# Fitting a nanobody to ribose 5-phosphate isomerase B

How can a few loops grip a surface that mixes acids, bases and greasy side chains? This site on bacterial ribose 5-phosphate isomerase B offers all three, and any polar group stripped of water needs a new partner.

Target: MRIAIGSDHAGYEDPPPHYKPAIAAHLQSRGYELIDCGTDGPDSVDYPDYADKVCKVVLAGDADLGVLICGTGIGICMAANRHRGIRGAPVATEDMARLSRSHNNSNVICLGRRILSLDECINLLDIWLDTPYSHHPRHQRRIEKMD

Starting nanobody: EVQLLESGGGLVQAGDSLRLSCAASGRSLSYYTMGWFRQAPGKEREFVAAINRSGTRTYYADSVKGRFTISRDNAKNTVYLQMNSLKPEDTAIYYCAASLQPGLKGAENELSYNYWGQGTQVTVSS

Co-folded model of the target and the binder:
Amino acid sequence: MRIAIGSDHAGYEDPPPHYKPAIAAHLQSRGYELIDCGTDGPDSVDYPDYADKVCKVVLAGDADLGVLICGTGIGICMAANRHRGIRGAPVATEDMARLSRSHNNSNVICLGRRILSLDECINLLDIWLDTPYSHHPRHQRRIEKMD
Amino acid sequence: EVQLLESGGGLVQAGDSLRLSCAASGRSLSYYTMGWFRQAPGKEREFVAAINRSGTRTYYADSVKGRFTISRDNAKNTVYLQMNSLKPEDTAIYYCAASLQPGLKGAENELSYNYWGQGTQVTVSS
Repeated sequence: MRIAIGSDHAGYEDPPPHYKPAIAAHLQSRGYELIDCGTDGPDSVDYPDYADKVCKVVLAGDADLGVLICGTGIGICMAANRHRGIRGAPVATEDMARLSRSHNNSNVICLGRRILSLDECINLLDIWLDTPYSHHPRHQRRIEKMD
Repeated sequence: EVQLLESGGGLVQAGDSLRLSCAASGRSLSYYTMGWFRQAPGKEREFVAAINRSGTRTYYADSVKGRFTISRDNAKNTVYLQMNSLKPEDTAIYYCAASLQPGLKGAENELSYNYWGQGTQVTVSS
């Protein structure tokens, strides 16, 4: 499985460990292949640019899923959801991680560096990755209205 | 809506090769992840192979891995299944399918596919 990862500068916000490289290392340790879409450091950048890069890779099918990080997770999720076929979920709880996968077939998770600890981000990410889509007819019908 | 038409099926002997084609009309295949499924008499339809939208990634059922190759030619709006070293157990109706999901996650699940062809018969005699 391949995962695209992207963030604005919040992914490199102090104090260490910096969230984007730590999350990338965790994903690699779990055996995932990564496509790193930037950013690469703490310099101020615009989160929509990185949402766009991740979303294009996911929409091409070059990655199966995407991970986006910004300050709250909300702005980068809004940007991601401007791409038809992307179902971005701003995840802050275990139920949001689980249900955005099982019910909404989310393909991009959005995490907030200033909302969650690094350990919480990693835990929610693992729940999200390990939860299959249910394929329940009611959920599929609603997803099709958005696509 | 995309419409899919399989061709290239037929009767062959064990050990032979056969190439199936799936021609699309109505919309470009570049919008879809493409899959092949097959259904033997008296059995449920099973996954064979899938290819992502860009054509850079493929996924195969264990039973065909190393023998079958899925490919796509977006300029010809066609997907192919090259079947080598055919066995009697490969006898089935082969279906082409298209999915709006861009990647290969869940590509083995027929519920992931939105559009289906009518199928082409492949018969492998011993």

All structures and binding effects here come from calculation, not experiment. Numbering runs sequentially along each chain, without an antibody scheme. Each round edits the baseline, the best nanobody so far. Initially, its CDR2 loop meets target residues 59–64 and R2, while CDR3 reaches L59, D64, L65 and H135.

## Round 1

Problem: In CDR2, S54 hydrogen-bonds to target A60 and D62. R57 salt-bridges target D64, bonds to G61's backbone and rests against R2 and D62. What does S54G/R57I do?

Solution: Predicted affinity is far lower, with no reliable pose. Losing polar partners for two aspartates is a likely cause, though neither edit is isolated.

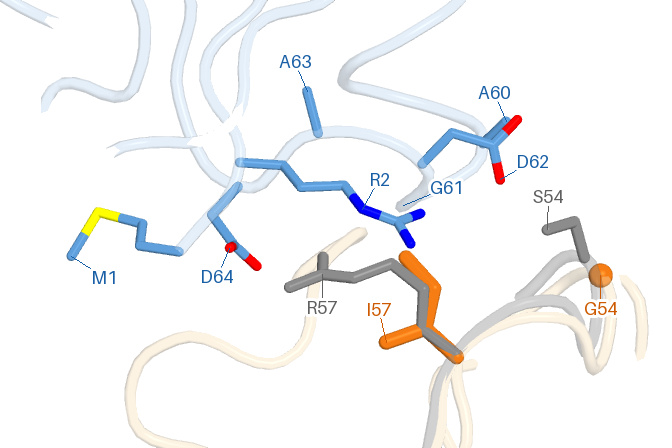
S54G/R57I overlaid on the earlier pose near target D62 and D64, with old side chains gray, new ones orange and target residues blue. The close-ups each come from a single predicted structure, whose polar contacts are dashed; a bond that most other predictions lack is treated as absent in the text.

## Round 2

Problem: Binder R53 contacts target L59 and bonds to its backbone, S54 holds A60 and D62, and N109 grazes H135. How does R53G/S54N/N109Y fare?

Solution: It scores far below the baseline, and its placement is uncertain. Disrupting neighboring CDR2 contacts may be responsible, but the three effects cannot be separated.

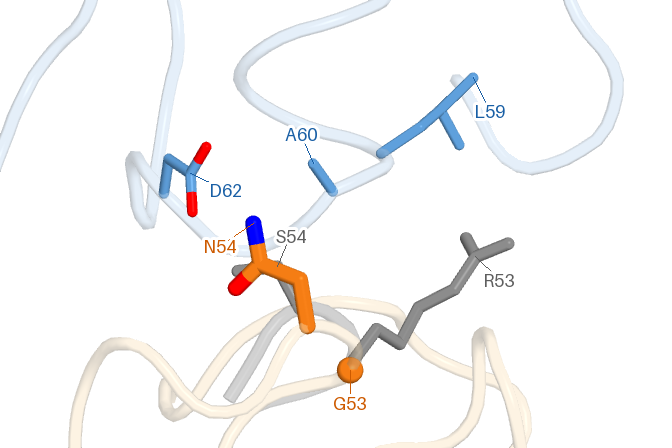
R53G/S54N overlaid on the earlier pose beside target L59, A60 and D62.

## Round 3

Problem: P102, in CDR3, lies against target L59. What follows from P102Y?

Solution: The variant is predicted to bind much more weakly and has no dependable pose. Tyrosine may sacrifice proline's rigidity while leaving a hydroxyl unsatisfied.

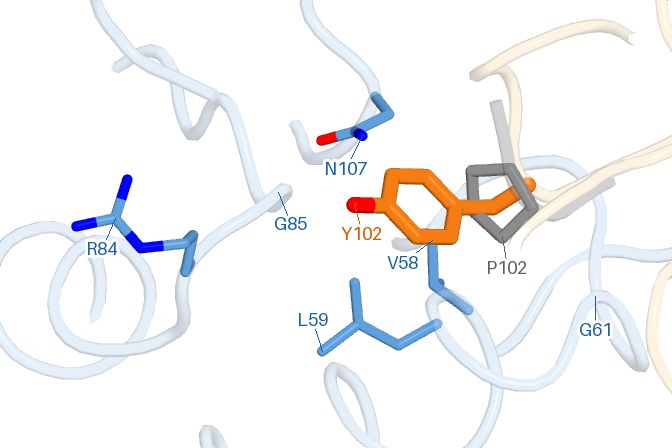
P102Y near target V58, L59 and G85.

## Round 4

Problem: K105, in CDR3, touches target D64 and L65, close to positively charged R101. Does K105H help or hurt?

Solution: The modelled interface improves, making this the baseline. H105 packs against target M1 and D64, and its backbone bonds to D64. Mostly neutral histidine probably relieves repulsion from R101.

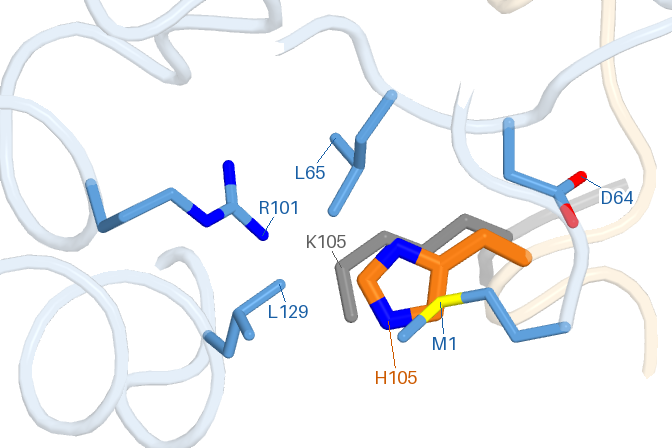
K105H among target M1, D64, L65 and R101.

## Round 5

Problem: Binder G103 brushes target G61 and D64. L111 rests on target H135 and bonds to it through the backbone, while S112 skims it. What about G103K/L111S/S112A?

Solution: It falls far behind in the prediction, without a convincing pose. Crowding at 103 or lost packing at 111 could each contribute.

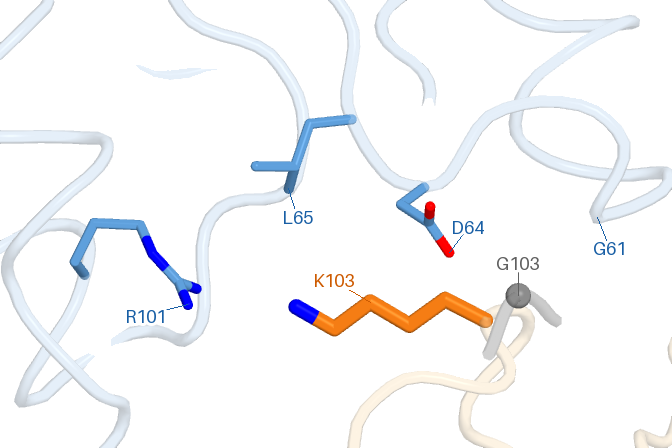
G103K near target G61, D64 and R101.

## Round 6

Problem: Binder P102 still leans on target L59. How does P102F compare?

Solution: Predicted affinity is lower. F102 reaches target L59 and G85, but binder S54 stops packing against A60, so the ring may shift the neighboring loop.

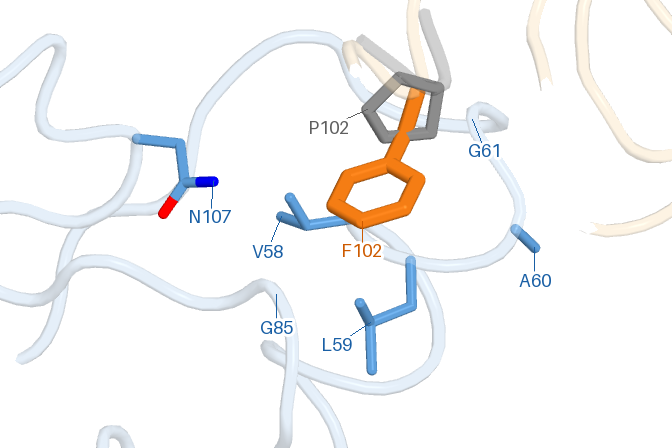
P102F beside target L59, A60 and G85.

## Round 7

Problem: T56, in CDR2, hydrogen-bonds to target D62. What is the effect of T56R?

Solution: The design is predicted to bind more tightly and becomes the baseline. R56 forms a salt bridge with D62, plausibly adding charge attraction to hydrogen bonding.

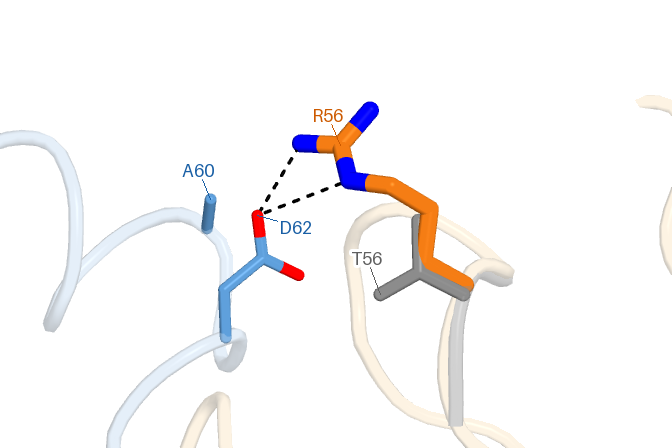
T56R beside target A60 and D62.

## Round 8

Problem: With binder R56 installed, P102 still contacts target L59. What does P102F do here?

Solution: It scores below the baseline. F102 touches target V58, L59 and G85, and binder L100 gains contact with target E144. These additions do not explain the decline.

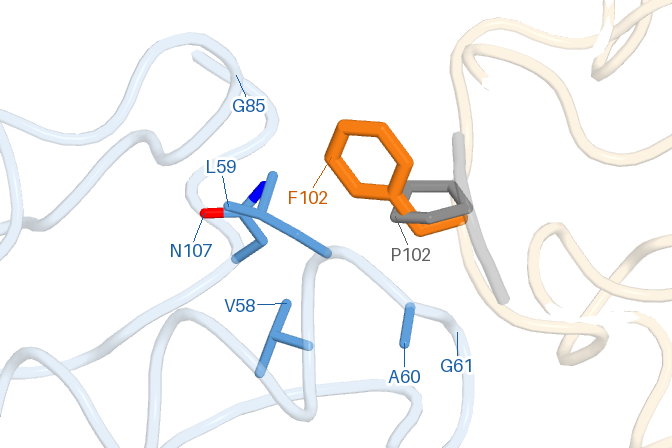
P102F near target V58, L59 and G85.

## Round 9

Problem: Binder R56 pairs with target D62. Where does R56S land?

Solution: The modelled interface deteriorates. Serine still hydrogen-bonds to D62, but the salt bridge goes, as does binder N52's bond to D62. Charge appears to matter here.

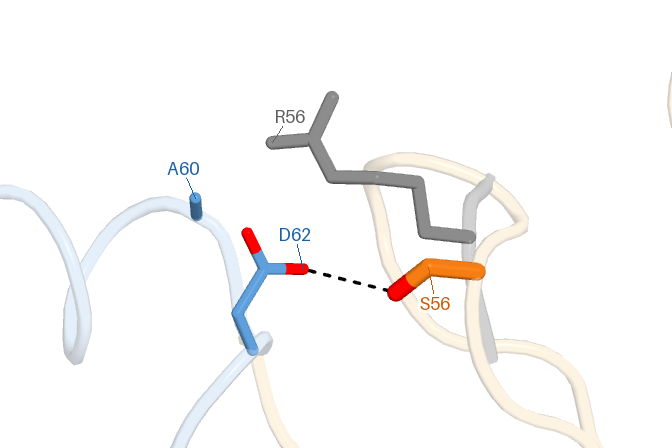
R56S next to target A60 and D62.

## Round 10

Problem: Binder S54 bonds to target A60 and D62, G103 lightly meets G61 and D64, and L111 holds H135. What comes of S54Y/G103Q/L111F?

Solution: Predicted binding is far weaker, and no trustworthy pose emerges. All three residues grow, so crowding is plausible, though its source is unresolved.

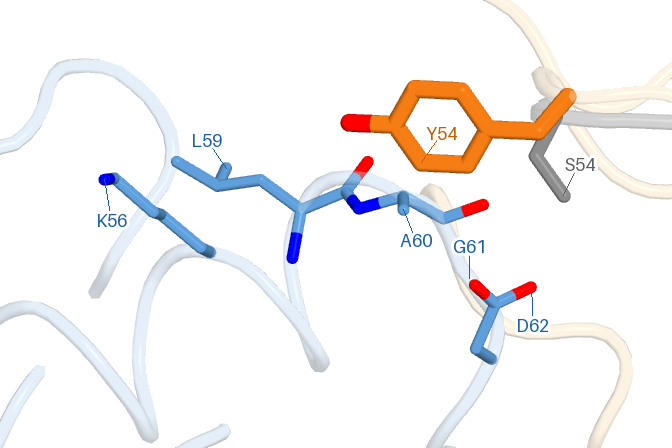
S54Y overlaid on the earlier pose near target A60, G61 and D62.

## Round 11

Problem: Binder L104 and H105 both make backbone hydrogen bonds to target D64, and H105 also touches M1. How does L104F/H105W perform?

Solution: The pair comes out ahead in the prediction and is carried forward. F104 keeps its backbone bond, while W105 spreads across target M1, Y32, D64, L65 and L129. That broader packing may outweigh binder S54's lost contacts with A60 and D62, although neither edit is tested alone.

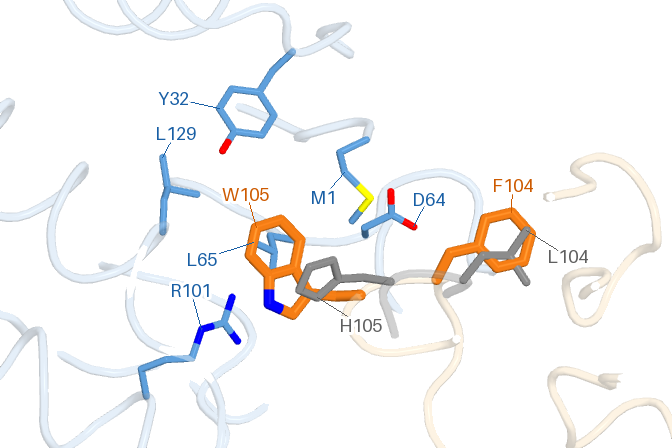
L104F/H105W among target M1, Y32, D64, L65 and L129.

## Round 12

Problem: Binder R56 retains its salt bridge to target D62. What happens with R56F?

Solution: Predicted affinity drops sharply. F56 hardly reaches D62, and binder S54's restored bond to that aspartate seems insufficient compensation. Phenylalanine offers neither charge nor a side-chain hydrogen bond.

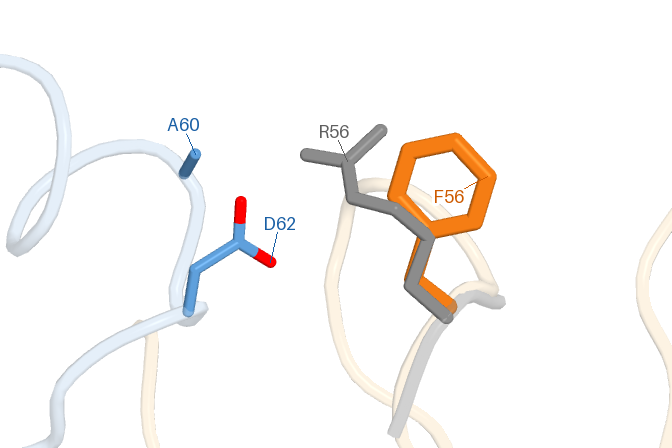
R56F near target A60 and D62.

## Round 13

Problem: In CDR3, P102 contacts target V58 and L59, W105 covers the patch around M1 and L65, and E110 has no persistent partner. What does P102F/W105Y/E110P yield?

Solution: It scores above the baseline and replaces it. Y105 packs against target M1, L65 and R101 and hydrogen-bonds to the backbones of L129 and T131. F102 meets L59 and G85, P110 makes no lasting contact, and binder R53 loses its bond to L59. Tyrosine's bonds are a plausible benefit, but no edit can claim the gain, especially as P102F alone scored lower in earlier backgrounds.

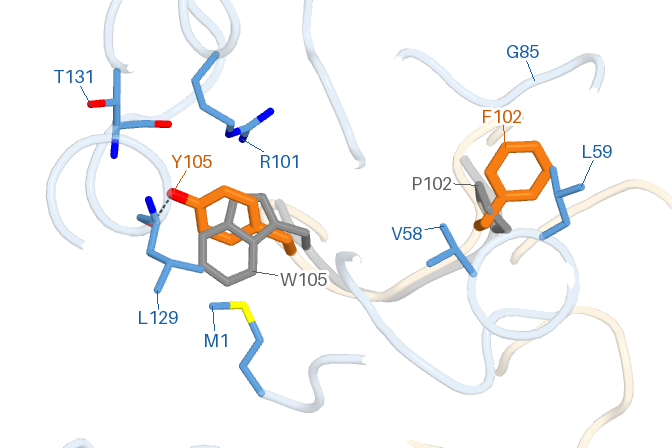
P102F/W105Y near target M1, L59, G85, L129 and T131.

## Round 14

Problem: Binder R57 engages target G61, D62 and D64, yet lies near like-charged R2. How does R57W turn out?

Solution: It is predicted to bind far more weakly, with no credible pose. The D64 salt bridge and G61 bond probably matter more than any repulsion from R2.

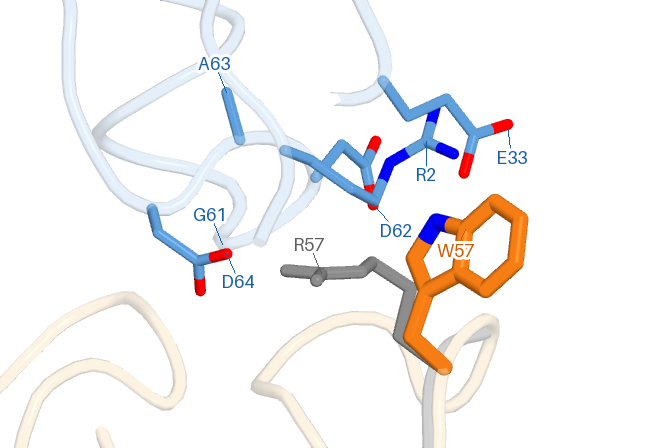
R57W near target R2, G61, D62 and D64.

## Round 15

Problem: Binder Y105 touches target M1, L65 and R101 and bonds to L129 and T131. What does Y105R change?

Solution: It comes out behind in the prediction. R105 preserves the bonds and M1 contact, and binder F102 gains target V58. However, packing on L65 and R101 disappears and positive charge returns beside R101, likely explaining the decline.

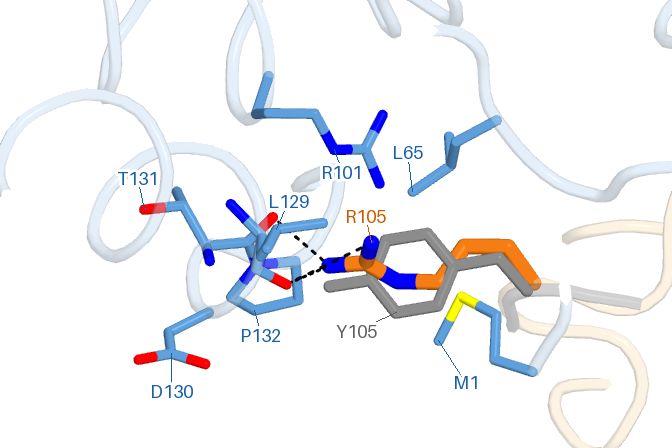
Y105R among target M1, L65, R101, L129 and T131.

## What the target asks for

The best design, from round 13, carries T56R/P102F/L104F/K105Y/E110P. It scores far above the start, with a confidently modelled interface.

Final nanobody: EVQLLESGGGLVQAGDSLRLSCAASGRSLSYYTMGWFRQAPGKEREFVAAINRSGRRTYYADSVKGRFTISRDNAKNTVYLQMNSLKPEDTAIYYCAASLQFGFYGAENPLSYNYWGQGTQVTVSS

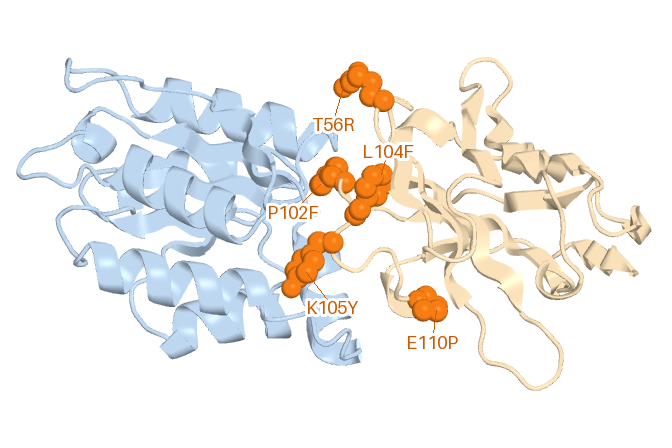
The final complex, with the target pale blue, the binder pale orange and changed side chains as orange spheres.

The predictions favor arginines at binder 56 and 57, facing target D62 and D64. Avoid hydrophobic replacements at either. At binder 105, they favor a neutral aromatic side chain over lysine or arginine, given nearby target R101. Tyrosine there combines packing on M1 and L65 with bonds to the target backbone.

Supporting contacts come from binder N52 to target G61, the backbone of 104 to D64, and L111 to H135. Binder 102 suits a nonpolar residue against target L59: proline, or phenylalanine with its accompanying edits, while tyrosine fares poorly. Change binder 53, 54, 103 and 111 cautiously, since every combination altering them scores far lower, although their individual roles remain unresolved.